# Designing a minibinder against a transcription initiation factor IIB family protein

The target is a transcription initiation factor IIB family protein, or possibly one domain of it.

Target sequence: MYSARDQVENEEWLAELDRASSRLDVSRQVVSRAGDLFLTHLPDEERSKRAVLAASLYVATLTESERRSQGDVAEAMEVSRLTIQQRWKEILDSTGLEPPSW

Starting binder sequence: GLSPEEREELEALEQEAADVFVVPFQLVIRRARAQGRFRLARRLKRILEEGFEGFRRARASGASKLEAFRAFWRTMRIELRALQ

Co-folded model of the target and the binder:
Amino acid sequence: MYSARDQVENEEWLAELDRASSRLDVSRQVVSRAGDLFLTHLPDEERSKRAVLAASLYVATLTESERRSQGDVAEAMEVSRLTIQQRWKEILDSTGLEPPSW
Amino acid sequence: GLSPEEREELEALEQEAADVFVVPFQLVIRRARAQGRFRLARRLKRILEEGFEGFRRARASGASKLEAFRAFWRTMRIELRALQ
């Protein structure tokens, strides 16, 4: 659960999400889902927000059936693929889907 | 064979392919439940669990990650064909 204050305080990150999503050519459904996941998983440290946003965007492409590779999402978000790999399962778990056991 | 670096890259690619398959597979299960097709949903859930078990058994036996993913895919193919 997140508040309207969370949205205002993170509007620059949500704008970054819009830009990255445009580079990936994903739908508004993916963008909306990724923003929701990001605001639900806000990290304590500002420096971690880019990583959480990238992982949230990746998960959103999976759950909305507009799949993009971790490499493509990483490129669009200017993070490493490993950054996404380290975080995506925790975010997927919050969607009610079971993360792979590997 | 493969260099250590090449093997690690192939494992990462195979892992992502398996991840991509698993997520929409679960969405199909969720849809079946929402439609009241509980017997189908249970069969699909069991199939996925068998796939995960195939991976785990291979790893417990000392197989490489690549071989374990192949065990996952082999199990999924066999079980899905048996639905026919």

All structures and effects on binding described here are computed predictions, not measurements.

## 1. Val22Ala

Swapping Val22 for alanine in the binder's first helix is predicted to diminish binding, so the starting design remains the incumbent. The valine packs against the target's Trp102, whereas alanine only grazes the target's Pro100. New contacts appear elsewhere, including a hydrogen bond from binder Asp19 to target Tyr58, but the salt bridge between binder Lys45 and target Glu98 disappears. A lone methyl group is probably too small to fill the space beside this loop.

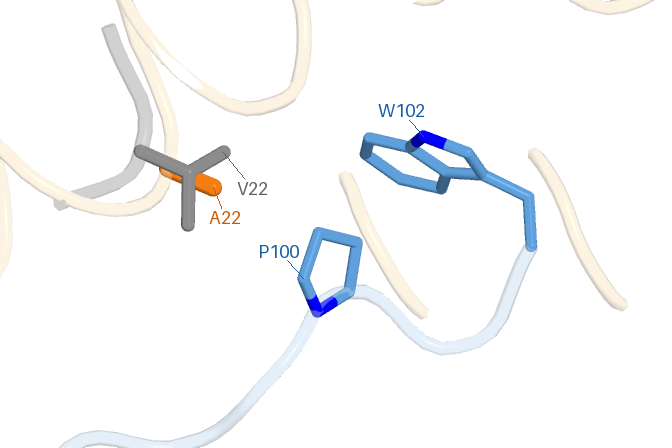
Val22Ala beside target Pro100 and Trp102, with the old side chain in gray, the new one in orange and target residues in blue. Throughout, dashed lines are the polar contacts of just the one model drawn; the discussion ignores those that don't recur across predictions.

## 2. Gln26Asp

The Gln26Asp candidate, also altered in helix 1, ranks far lower and is dropped. In the incumbent, the glutamine lies against target Leu97 and Glu98 and hydrogen-bonds to the Glu98 backbone. The candidate yields no reliable bound structure, so its contacts cannot be read. Aspartate is shorter and would bring a negative charge up to a leucine and a glutamate, which plausibly suits neither.

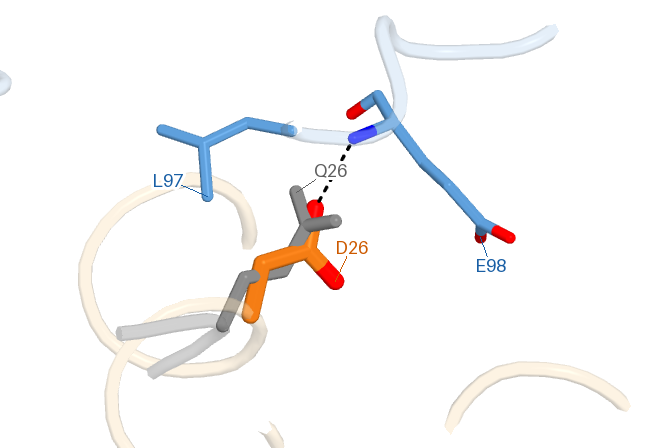
Gln26Asp with target Leu97 and Glu98.

## 3. Asp19Pro

Asp19Pro is predicted to diminish binding sharply, leaving the incumbent in place. The binder's aspartate rests on target Trp88 and forms a hydrogen bond with target Trp102. With proline, the complex cannot be modelled with confidence. Proline cannot make that side-chain bond, and it lacks the backbone NH that a helix needs, so the swap may both remove a contact and distort helix 1.

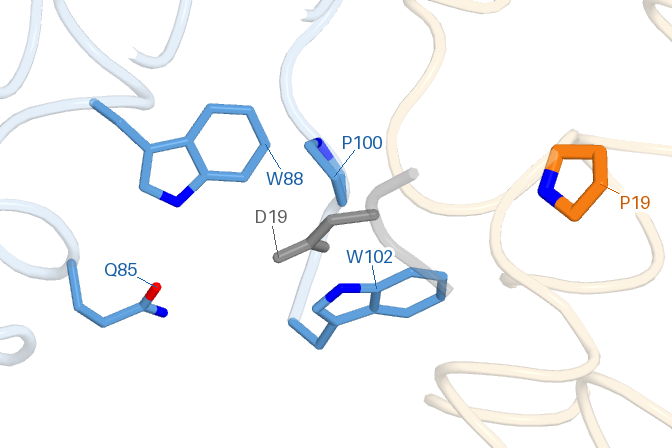
Asp19Pro, with the variant overlaid on the earlier design's pose, near target Gln85, Trp88, Pro100 and Trp102.

## 4. Phe55Leu

With Phe55Leu in the binder's second helix, the candidate ranks far below the incumbent and is discarded. Phe55 is one of several binder side chains gathered around the target's Trp102. Leucine keeps the position hydrophobic, yet no trustworthy pose emerges. This suggests that the size or flat face of the ring matters here, beyond its greasiness.

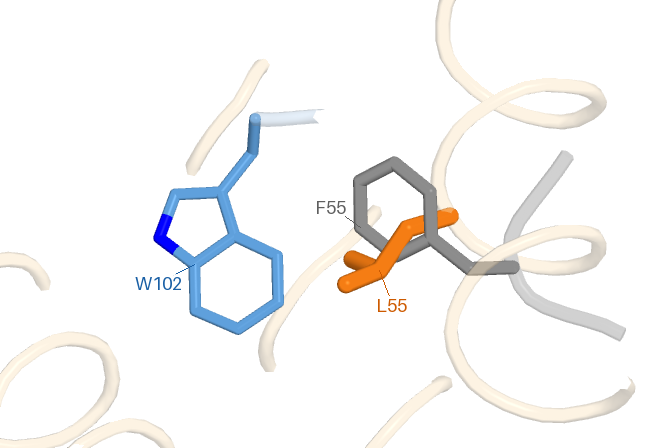
Phe55Leu next to target Trp102.

## 5. Gln15Tyr

A large drop in predicted binding follows Gln15Tyr, and the swap is not kept. Gln15, on the binder's helix 1, also packs against target Trp102. The tyrosine candidate has no dependable placement on the target, so the cause is uncertain. One possibility is that a rigid ring does not fit where the slimmer, more flexible glutamine does.

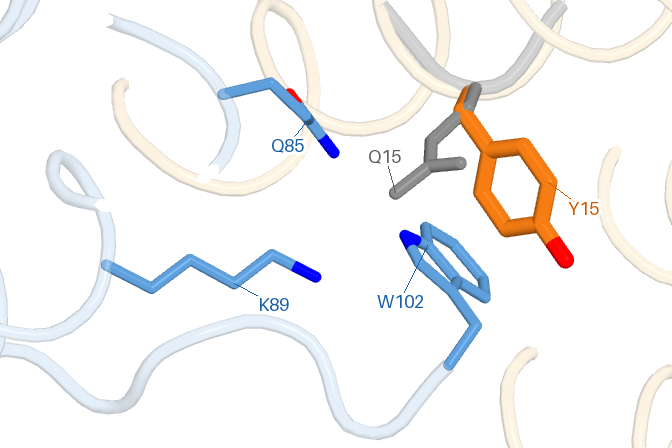
Gln15Tyr with target Gln85, Lys89 and Trp102.

## 6. Pro24Lys

Pro24Lys is predicted to boost binding, and this candidate becomes the incumbent. The proline, within the binder's helix 1, has no lasting contact with the target. The lysine sits near target Arg67, a pairing of like charges that does not explain the gain.

Along the same helix, however, binder Asp19, Val20 and Val23 gain packing on target Pro100, Leu62 and Trp88, respectively. Binder Gln26 loses its contact with target Leu97, and the Lys45 salt bridge to target Glu98 goes too. Removing the proline may let the helix take a more regular shape and seat better.

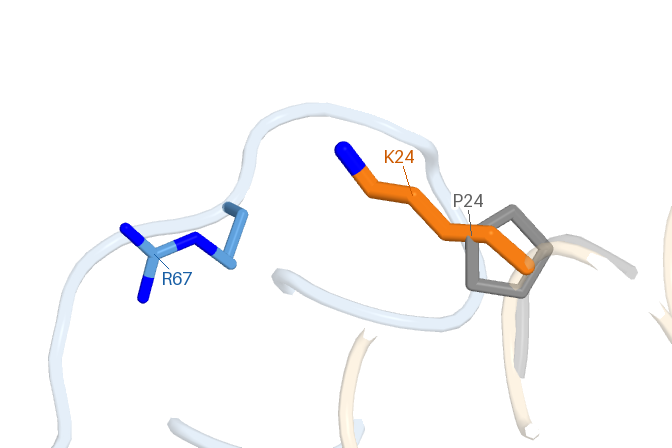
Pro24Lys near target Arg67.

## 7. Phe52Met

Phe52Met, in helix 2, leaves predicted binding about unchanged, and the incumbent stays. The binder's phenylalanine touches both Pro100 and Trp102 of the target, while methionine keeps only the tryptophan. A long, pliable hydrophobic chain seems able to stand in for the ring, and losing the proline contact carries no evident cost in this candidate.

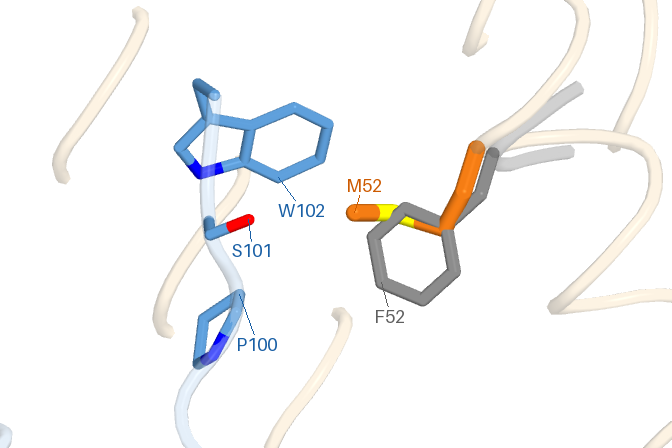
Phe52Met with target Pro100, Ser101 and Trp102.

## 8. Leu27Ser

The candidate carrying Leu27Ser ranks lower and is set aside. From the binder's helix 1, the leucine covers target Thr63 and Leu97, but serine only brushes Leu97. Binder Val20 also comes off target Leu62, and binder Lys65 off target Trp102. A small polar side chain likely leaves this largely nonpolar patch poorly covered.

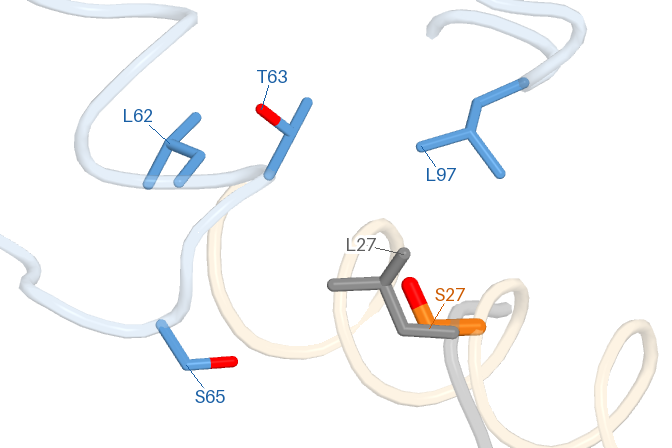
Leu27Ser with target Leu62, Thr63, Ser65 and Leu97.

## 9. Phe72Gln

Phe72Gln, in the binder's third helix, diminishes predicted binding and is not carried forward. The phenylalanine packs on target Trp102, whereas glutamine makes no consistent contact with the target. Binder Gln26 regains target Leu97, but binder Gln15 loses Trp102 and binder Phe52 loses target Pro100. Putting a polar amide in place of the ring appears to loosen the wider pocket around the tryptophan.

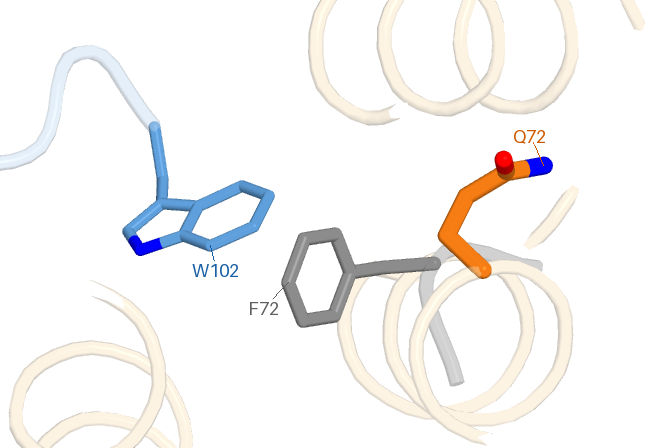
Phe72Gln beside target Trp102.

## 10. Val22Met

The Val22Met candidate ranks about level with the incumbent, which is retained. By now the binder's Val22 packs on target Pro100 as well as Trp102. Methionine shifts that packing to Pro99 and Pro100, and binder Gln26 picks up target Leu97. Taken with the alanine result, this suggests that position 22 needs enough nonpolar bulk to lie against the loop, with some freedom in where it touches.

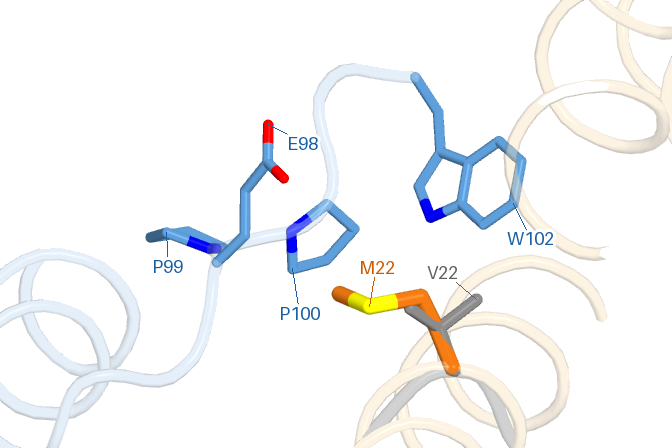
Val22Met with target Glu98, Pro99, Pro100 and Trp102.

## 11. Arg30Ile

Arg30Ile makes little difference to predicted binding and is not adopted. The arginine, on the binder's helix 1, hydrogen-bonds to the backbone of target Thr95 and leans on target Leu97. Isoleucine keeps only the packing. Elsewhere, binder Gln26 gains Leu97, while binder Leu27 and Lys65 lose target Thr63 and Trp102, respectively. The hydrogen bond looks dispensable, at least when the replacement still covers Leu97.

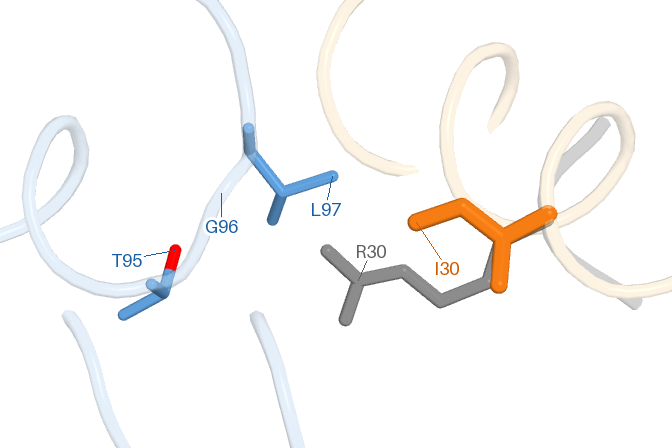
Arg30Ile with target Thr95, Gly96 and Leu97.

## 12. Ala12Gln

Ala12Gln ranks higher, making this candidate the new incumbent, with Lys24 carried along. The alanine, early in the binder's helix 1, scarcely reaches target Arg81, while the longer glutamine packs against it. Binder Gln26 also recovers target Leu97, although binder Val20 loses target Leu62 and binder Lys65 loses target Trp102. The gain plausibly comes from extending the interface with a neutral, polar side chain that can lie beside an arginine without repelling it.

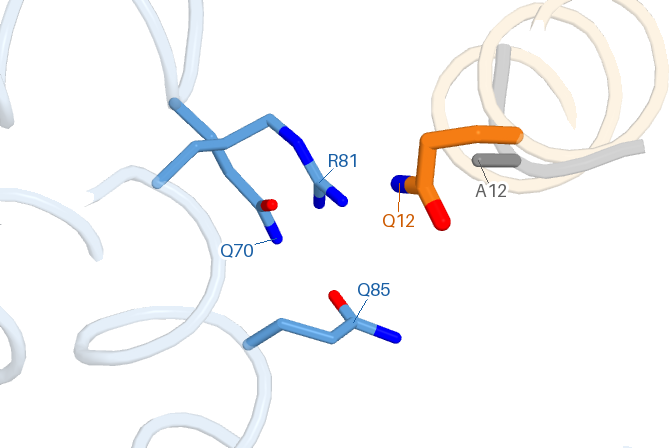
Ala12Gln with target Gln70, Arg81 and Gln85.

## 13. Phe52Leu

Predicted binding diminishes with Phe52Leu, so the binder keeps its phenylalanine. Leucine holds on to target Trp102 and gives up target Pro100. Binder Glu16 loses its hydrogen bond to the backbone of target Gln70. In exchange, binder Asp19 forms a salt bridge with target Lys89, and binder Val20 and Lys65 return to target Leu62 and Trp102.

Methionine lost Pro100 too without ranking lower, so that loss alone is an unlikely explanation. The branched leucine may fit the pocket less well, though the two swaps were made on different incumbents.

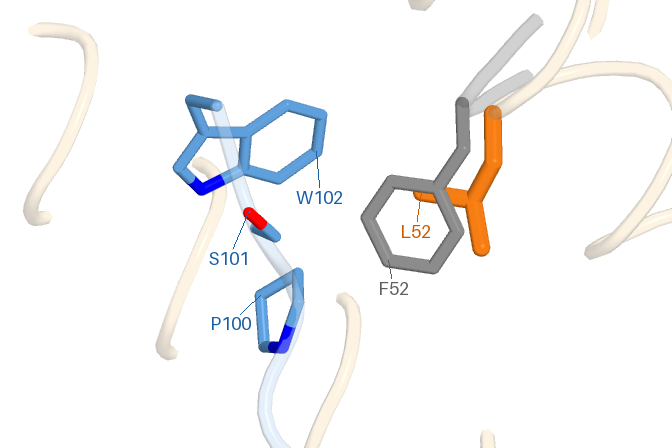
Phe52Leu with target Pro100, Ser101 and Trp102.

## 14. Phe69Asn

Phe69Asn, on helix 3, ranks below the incumbent and is left behind. The binder's phenylalanine presses against target Trp102, which the asparagine hardly touches. Renewed packing between binder Val20 and target Leu62 does not make up the difference. As at position 72, a smaller polar group probably opens a gap in the wall around the tryptophan.

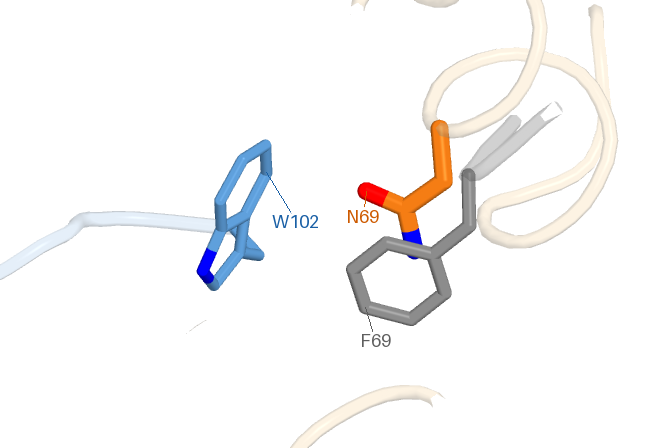
Phe69Asn beside target Trp102.

## 15. Val20Ala

The Val20Ala swap boosts predicted binding and joins Gln12 and Lys24 in the incumbent. Both valine and alanine pack on target Arg67, and the only other contact change is that binder Val23 leaves target Trp88. The contacts therefore do not account for the improvement. Alanine favors helices more than the beta-branched valine does, so it may steady helix 1, or it may simply leave more room for the arginine.

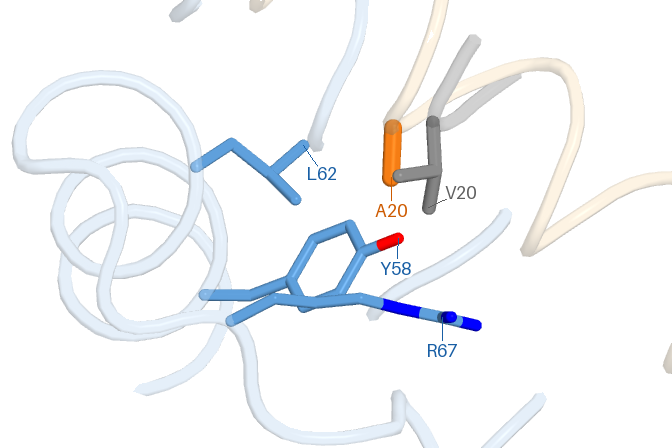
Val20Ala with target Tyr58, Leu62 and Arg67.

## 16. Gln26His

With Gln26His, the ranking is essentially the same, and the incumbent stands. Like glutamine, the binder's histidine packs on target Glu98 and hydrogen-bonds to its backbone. It gives up target Leu97, while binder Val23 gains target Thr63. The imidazole ring apparently serves as an adequate substitute for the amide.

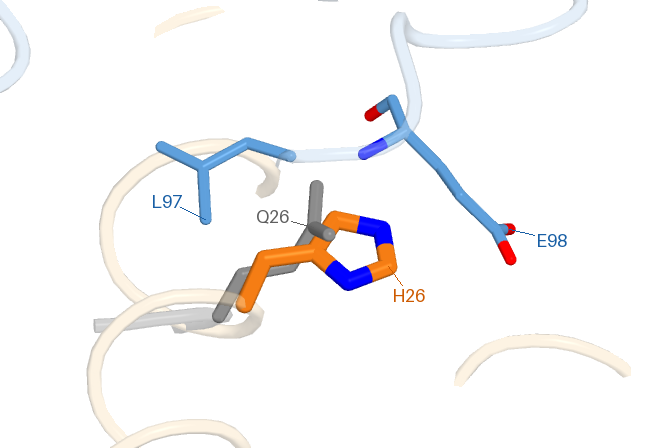
Gln26His with target Leu97 and Glu98.

## 17. Gln26Met

Gln26Met is predicted to leave binding much as it is, so the glutamine stays. Methionine packs on target Leu97 and Glu98 without the backbone hydrogen bond, and binder Val23 again gains target Thr63. That bond thus appears optional. Since glutamine, histidine and methionine all serve, aspartate's poor showing more likely reflects its negative charge or short reach.

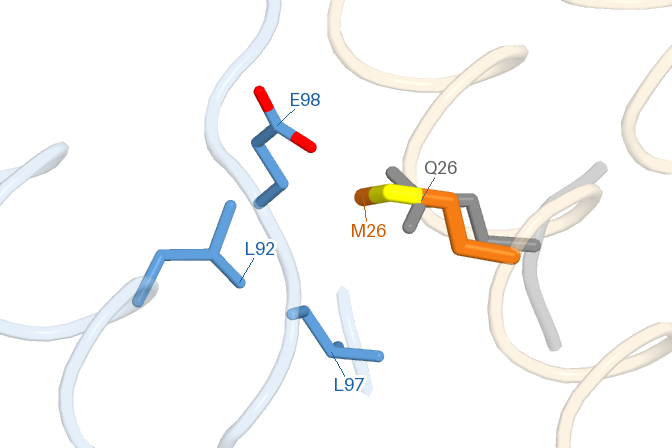
Gln26Met with target Leu92, Leu97 and Glu98.

## The final design

The best design overall is the incumbent from candidate 15, which carries Ala12Gln, Val20Ala and Pro24Lys. It ranks far higher than the starting design, and its interface is predicted with confidence.

Final binder sequence: GLSPEEREELEQLEQEAADAFVVKFQLVIRRARAQGRFRLARRLKRILEEGFEGFRRARASGASKLEAFRAFWRTMRIELRALQ

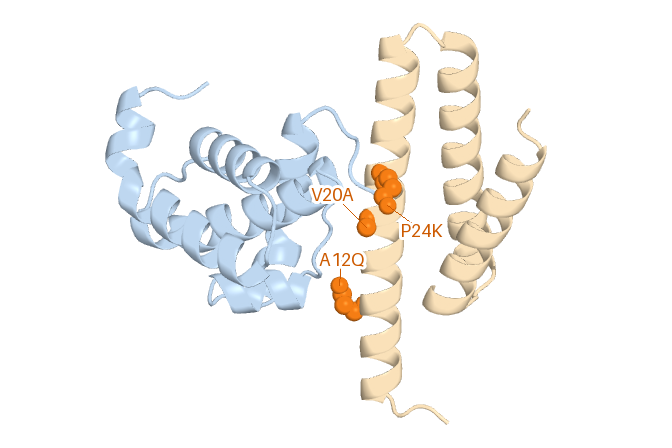
The whole final complex, with the target in pale blue, the binder in pale orange and the side chains that differ from the start as orange spheres.

## What this target wants from a binder

The predictions favor a close-fitting pocket for the target's Trp102, built from all three binder helices. Gln15, Ala18, Asp19 and Val22 line one side, with Asp19 supplying a hydrogen bond and also packing on target Trp88 and Pro100. Phe52, Phe55, Phe69 and Phe72 complete it. Phenylalanine is the favored choice at 55, 69 and 72, while position 52 also accepts methionine and position 22 takes valine or methionine.

Further along helix 1, binder Val23 and Leu27 provide nonpolar cover for target Leu62, Leu92, Thr63 and Leu97. Position 26 suits a fairly long, uncharged side chain against target Glu98, and position 30 one that can pack on Leu97. Toward the start of the helix, the models prefer glutamine at 12 against target Arg81 and alanine at 20 against target Arg67. Binder Glu16, never varied, forms a salt bridge with Arg67 and a hydrogen bond to the backbone of target Gln70.

The predictions argue against proline at binder positions 19 and 24, aspartate at 26, tyrosine at 15 and leucine at 52 or 55. They also disfavor shrinking Val22 or putting smaller polar side chains in place of Leu27, Phe69 or Phe72.